Student: The target is a calcineurin-like phosphoesterase domain-containing protein from Ignavibacteriota, and the binder is a nanobody.

Target sequence: MRLAIISDIHSNLEALEKSLEVVAEQKVDKVVCLGDIIGYGANPNECIELVREATPHVLLGNHDEAALDLSKTEYFNPFARVAAEWTNKELTKANAEYVQGLPYTLELDGLLFVHSSPFEPDAWHYVLSVADAQFNFDYFTQATCFIGHSHVPHVFCDDGYTREFAAGKKFIINVGSVGQPRDNDWRLSLGIVDTGRWSYENIRSDYDVEKAAEKIRKAGLPKALADRLLMGR

Starting design: QVQLVESGGGLVQAGGSLRLSCAASGISVSDSDSGWYRQAPGKERELVAGISALLGSTYYADSVKGRFTISRDNAKNTVYLQMNSLKPEDTAVYYCAAGHELLPGKLYWGQGTQVTVSS

Predicted structure:
Amino acid sequence: MRLAIISDIHSNLEALEKSLEVVAEQKVDKVVCLGDIIGYGANPNECIELVREATPHVLLGNHDEAALDLSKTEYFNPFARVAAEWTNKELTKANAEYVQGLPYTLELDGLLFVHSSPFEPDAWHYVLSVADAQFNFDYFTQATCFIGHSHVPHVFCDDGYTREFAAGKKFIINVGSVGQPRDNDWRLSLGIVDTGRWSYENIRSDYDVEKAAEKIRKAGLPKALADRLLMGR
Amino acid sequence: QVQLVESGGGLVQAGGSLRLSCAASGISVSDSDSGWYRQAPGKERELVAGISALLGSTYYADSVKGRFTISRDNAKNTVYLQMNSLKPEDTAVYYCAAGHELLPGKLYWGQGTQVTVSS
């Protein structure tokens, strides 16, 4: 079974379109979206519609939830909150209803998928360190859990240091962000897993980042949200 | 542990000025997206101004554009809000908030400082 895993699109249509072209080249059996389809960026409706057309396997992220219920933005940083409020006003009723129905977790082909963490998936905890990953290994039984949320791709193994995906070991894998990378590389990030060969690849690809940033500025969203796309931060 | 301490609030006549300060400890303002929020009685807390960790880009609510200026001093680990041409409608408790630019769900809040603008 060969799966493509995308996450943290954040209303970045240019990155999403390019990521789906890359996925098409990979000849996958299924596509999974880990959520945060929206927030931050200028194309929330277009990104929802494109993800819905691309796959039935879609999870809820914290920015998706917050765009539907602005009370969830209390602890968002200032720019994320402005973007959530803007997105709430921009969503069509149909797209808001679609997002409302998204699940927090998904199991496919013996793999677990969650936006943030297997421990308390609806509390949006970050898995940033080996210690965070070690804690979370106790909260799922599948061989591998795929996550997003931090926008930083990484492979955690329960031994504390293996980074190569392999049979017979337990992993938490962050696929990074399609639309807002935060590892100082502006290129979109996605994951390809092959359970028949026990291989995993994090793919980085160029996209028209200048166009995505300009759309943010033209929408009147905070300039900081455009600036960070160019820097991969 | 993170602590944000606001100061500079008080009573001022309409048309006057105040400067609010937010001294941070346990978190670096240079690595943080920071903001000033306000809450008037019976209203929800609203973002007034923000300043980004990256490049120091600023944001202002329409109600304060041209009158308020957010800034920071990285050496003093402090965020400021210069409030000019104050109006009675600016009367509120003002809160400083900061969170690491990469972690939007970990926002820290100050205790608030009262600003009262009399006509």

How does the nanobody sit?

Tutor: The structures and binding effects here may be plausible, but all are predicted, not measured. Numbering runs sequentially along each chain, without an antibody scheme.

The target's stretch from Tyr75 to Val82 meets the binder's Asp33 in CDR1, Ser52 and Tyr59 in CDR2, Pro104 and Leu107 in CDR3, and framework residues Tyr37, Arg45, Leu47 and Trp109. CDR2's Leu54, Leu55 and Ser57 lie against the target helix around Asp227. CDR3 also reaches the target's Tyr126, Leu128, Arg182, Arg228 and Arg233.

Student: What do Y59F in CDR2 and L103T in CDR3 do together?

Tutor: Predicted affinity is much lower than for the starting design. Phe59 keeps tyrosine's contacts with target Val82 and Pro222 but loses Phe79, while Thr103 gives up leucine's packing against target Tyr126 and Leu128. CDR3 also loses backbone hydrogen bonds to target Asn77 and Arg228. Either swap could be responsible.

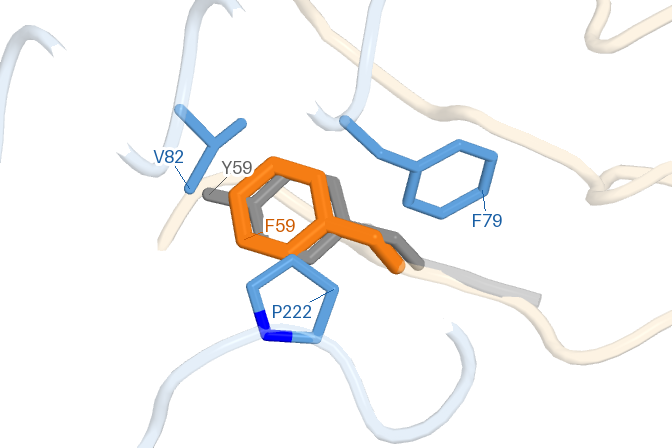
Y59F is shown near target Phe79, Val82 and Pro222, with the old side chain gray, the new one orange and target residues blue. These views use one predicted model apiece and draw its polar contacts as dashes; the text follows the consensus of the predictions, so the two can differ.

Student: What about I51N in CDR2?

Tutor: This variant has far lower predicted affinity. Ile51 only grazes target Phe79, yet with asparagine the binder has no reliable placement. Perhaps the hydrophobic isoleucine supports the loop's shape.

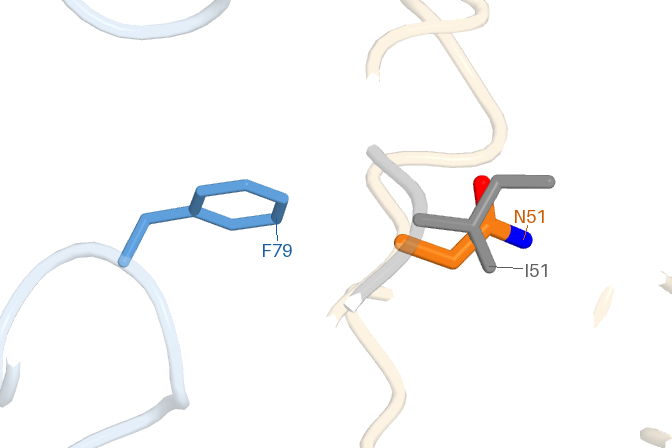
I51N is shown beside target Phe79.

Student: And S57I, in the same loop?

Tutor: Predicted affinity is much lower. Ser57 rests against target Ala224 and hydrogen-bonds to Asp227. Isoleucine touches both, plus Lys223, but cannot make that bond, and binder Leu54 loses contact with target Asp227 and Arg228. New polar contacts elsewhere apparently do not compensate.

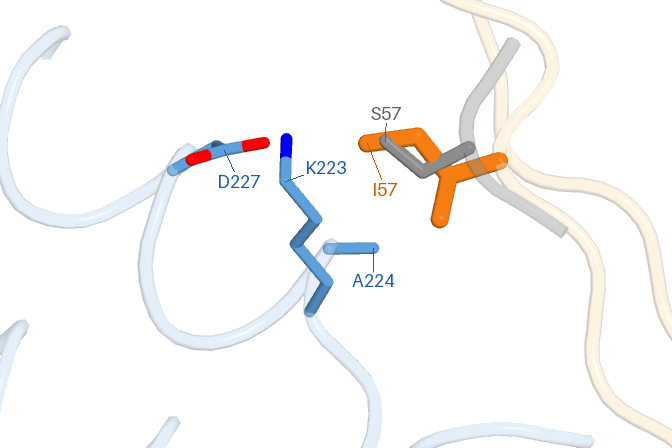
S57I is shown with target Lys223, Ala224 and Asp227.

Student: How does S34R in CDR1 fare?

Tutor: Its predicted affinity is lower. Serine and arginine alike merely brush target Pro78. Binder Leu107 loses contact with target Asn77, but the contacts at the swapped position offer no explanation.

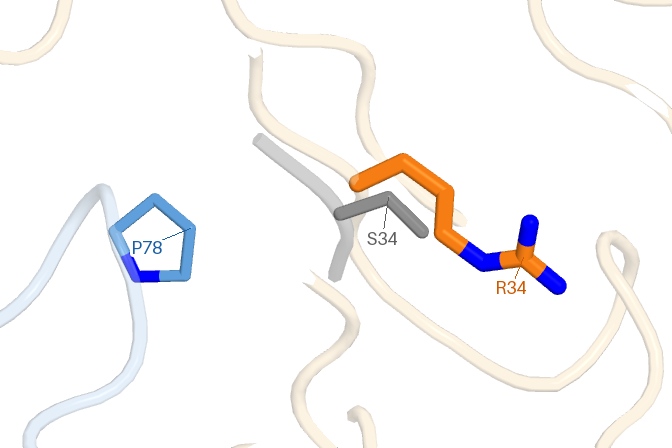
S34R is shown beside target Pro78.

Student: What happens with E101L in CDR3?

Tutor: Predicted affinity is higher, making this the current lead. Glu101 has a salt bridge to target Arg233 and a backbone hydrogen bond to Arg228, whereas leucine makes no lasting contact. Binder Pro104 trades its backbone bond with target Asn77 for packing against Tyr126 and Leu128, and binder Leu55 gains target Met231. The benefit may be indirect, coming from loops settling against these hydrophobic surfaces.

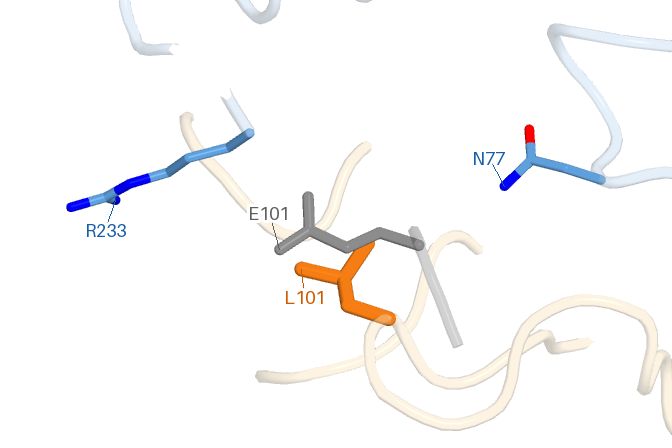
E101L is shown with target Asn77 and Arg233.

Student: With E101L carried forward, what about S34W in CDR1 plus S52W in CDR2?

Tutor: The pair gives much lower predicted affinity, and no dependable binding arrangement emerges. In the current lead, Ser34 skims target Pro78 and Ser52 sits against Phe79. There may be too little room for tryptophan, though neither swap is tested alone.

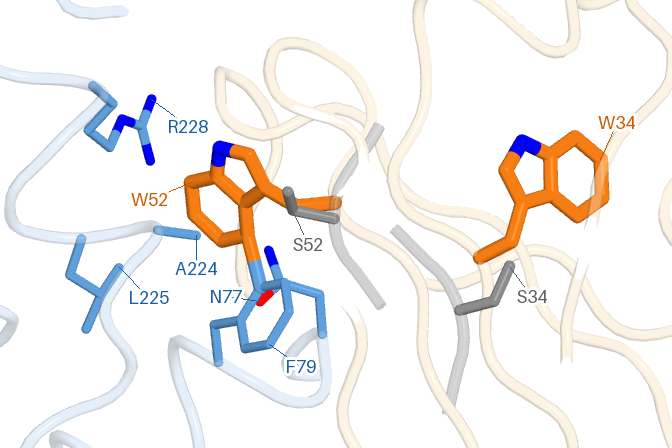
S52W and S34W are shown with target Asn77, Phe79, Ala224, Leu225 and Arg228.

Student: And G50R in CDR2?

Tutor: Predicted affinity is far lower, and the binder's placement becomes uncertain. Gly50 lies just within reach of target Phe79, so a long, charged side chain probably crowds that hydrophobic patch.

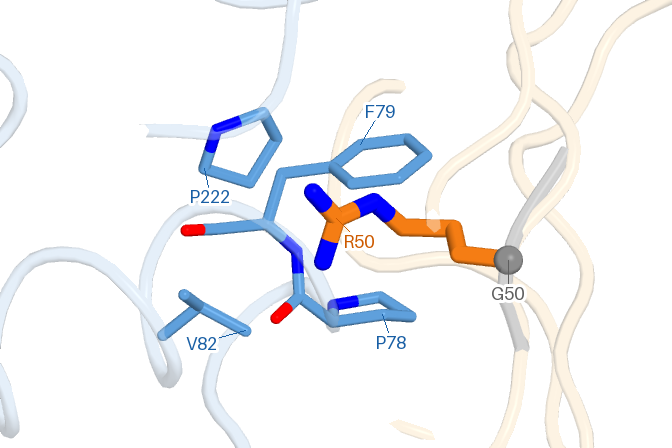
G50R, laid onto the earlier design's pose, is shown with target Pro78, Phe79, Val82 and Pro222.

Student: What does L102D in CDR3 do?

Tutor: It gives higher predicted affinity and joins E101L in the current lead. Leu102 no longer has a persistent target contact by this stage, while aspartate forms a salt bridge with target Arg233. A negative charge plausibly suits that neighbor better than an idle hydrophobic group.

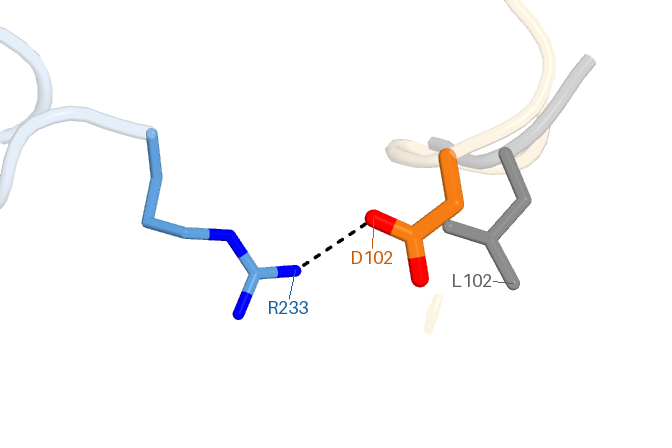
L102D is shown beside target Arg233.

Student: How about G35W in CDR1 with S57Q in CDR2?

Tutor: Predicted affinity comes out much lower. Gly35 hardly reaches target Pro78, while tryptophan presses against Pro78 and Phe79. Gln57 keeps the hydrogen bond to target Asp227, adds one to Ala224's backbone and touches Lys223. However, the binder shifts: its Asp31 gains a salt bridge to target Arg233, but its Asp33 leaves target Asn77 and its Tyr37 leaves target Arg81. That displacement may outweigh the gains, and it cannot be assigned to one swap.

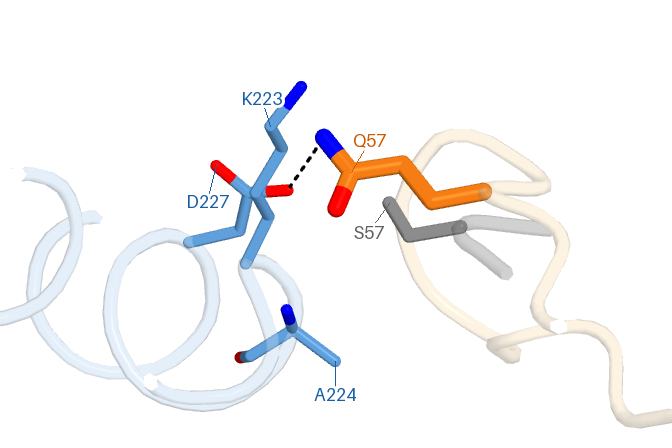
S57Q is shown with target Lys223, Ala224 and Asp227.

Student: What about S34M in CDR1 with G99Y in CDR3?

Tutor: Predicted affinity is higher, so both enter the current lead. Gly99 has no stable contact, whereas tyrosine lies against target Phe76 and Asn77. Met34 loses serine's faint touch on target Pro78. The new aromatic packing is a plausible reason, but the two contributions cannot be separated.

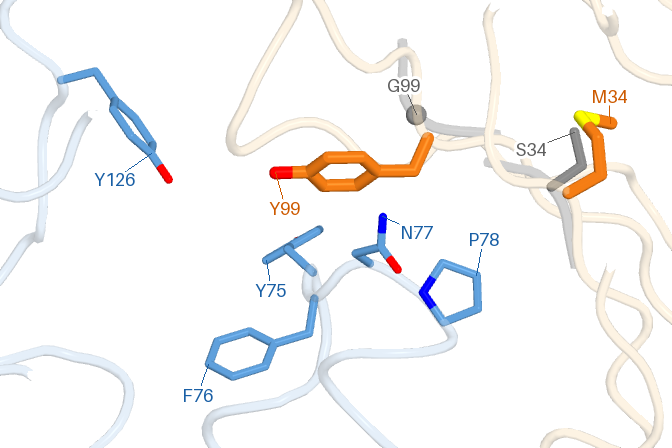
G99Y and S34M are shown with target Tyr75, Phe76, Asn77, Pro78 and Tyr126.

Student: How does D33V in CDR1 fare?

Tutor: It has much lower predicted affinity. Valine retains packing against target Asn77 and Phe79 and adds Pro78, but cannot replace aspartate's hydrogen bond to Asn77. Binder Leu54 also loses target Arg228. The polar bond seems worth more than the extra packing.

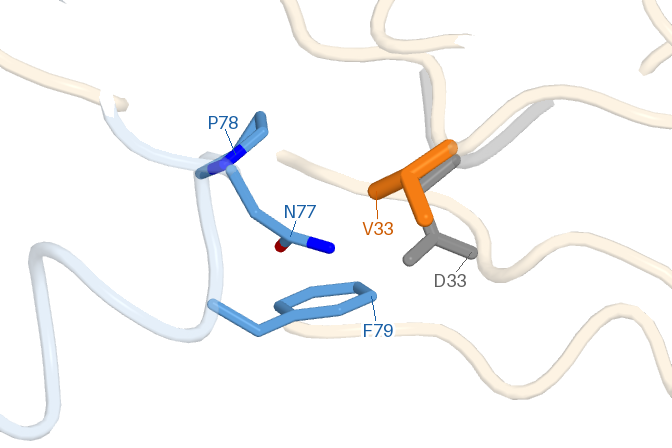
D33V is shown with target Asn77, Pro78 and Phe79.

Student: And P104S in CDR3?

Tutor: Predicted affinity is far lower. Proline nestles against target Tyr126 and Leu128, which serine scarcely reaches. The swap likely costs both nonpolar contact and loop rigidity.

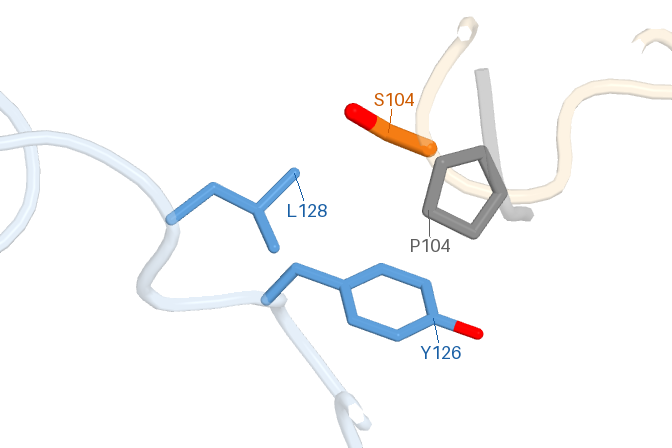
P104S is shown with target Tyr126 and Leu128.

Student: What happens with D33E in CDR1?

Tutor: This variant's predicted affinity is lower. Glutamate keeps the charge and the contact with target Phe79 but loses Asn77, hydrogen bond included. Binder Asp102 regains its salt bridge to target Arg233, absent in the current lead, yet that is not enough. Aspartate's shorter reach appears to matter.

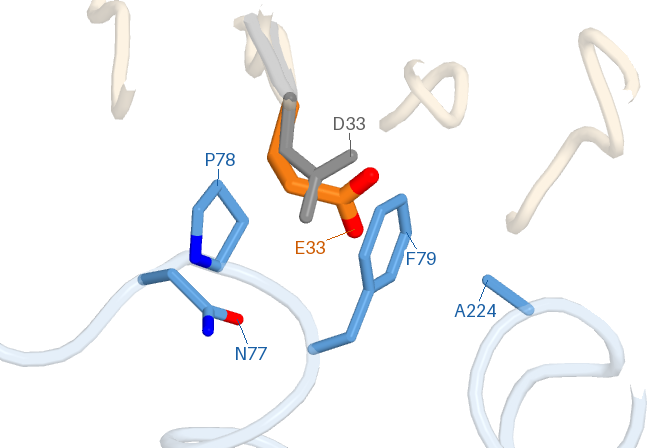
D33E is shown with target Asn77, Pro78, Phe79 and Ala224.

Student: What does Y59S in CDR2 do?

Tutor: Predicted affinity is lower. Tyrosine spans target Phe79, Val82 and Pro222, while serine only brushes Phe79, probably leaving the patch poorly covered. Binder Asp33 also exchanges target Asn77 for a salt bridge with Arg228, which binder Leu54 no longer touches.

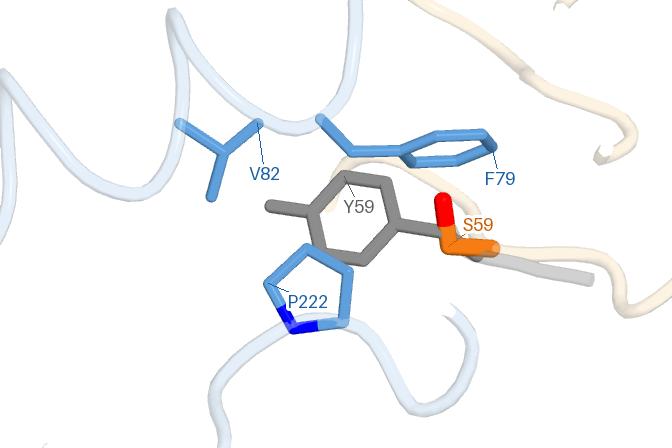
Y59S is shown with target Phe79, Val82 and Pro222.

Student: Which design comes out best overall?

Tutor: The one carrying S34M, G99Y, E101L and L102D. Its predicted affinity is much higher than the starting design's, and its interface is modelled with confidence.

Final design: QVQLVESGGGLVQAGGSLRLSCAASGISVSDSDMGWYRQAPGKERELVAGISALLGSTYYADSVKGRFTISRDNAKNTVYLQMNSLKPEDTAVYYCAAYHLDLPGKLYWGQGTQVTVSS

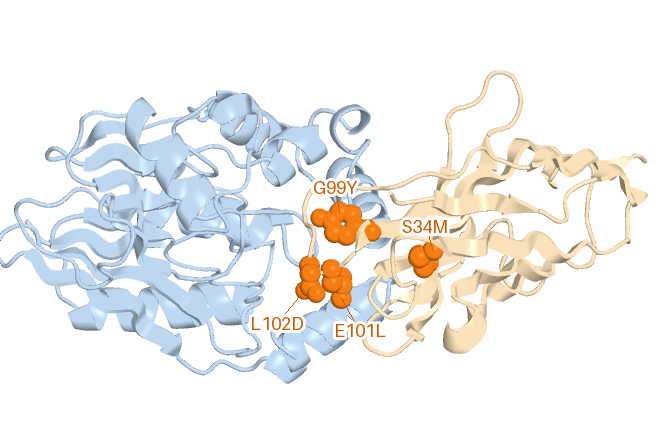
The whole final complex is shown with the target pale blue, the binder pale orange and side chains that differ from the start as orange spheres.

Student: So what does this target want from a binder?

Tutor: The predictions favor rings against its exposed patches: binder Tyr59 on target Phe79, Val82 and Pro222, binder Pro104 on target Tyr126 and Leu128, and binder Tyr99, introduced alongside Met34, on target Phe76 and Asn77. They favor short polar side chains for hydrogen bonds, from binder Asp33 to target Asn77 and from binder Ser57 to target Asp227. The binder's Leu54 and Leu55 cover target Met231, while its framework holds target Pro78 and Arg81.

In CDR3, they prefer leucine to glutamate at 101 and aspartate to leucine at 102, although neither keeps a steady contact in the final complex. They argue against shrinking Tyr59 or Pro104 to serine, replacing Asp33, putting isoleucine at 57 or asparagine at 51, and placing arginine at 34 or 50. Tryptophan at 34, 35 or 52, near the target's Pro78 and Phe79, also looks unfavorable, though that evidence comes only from paired swaps.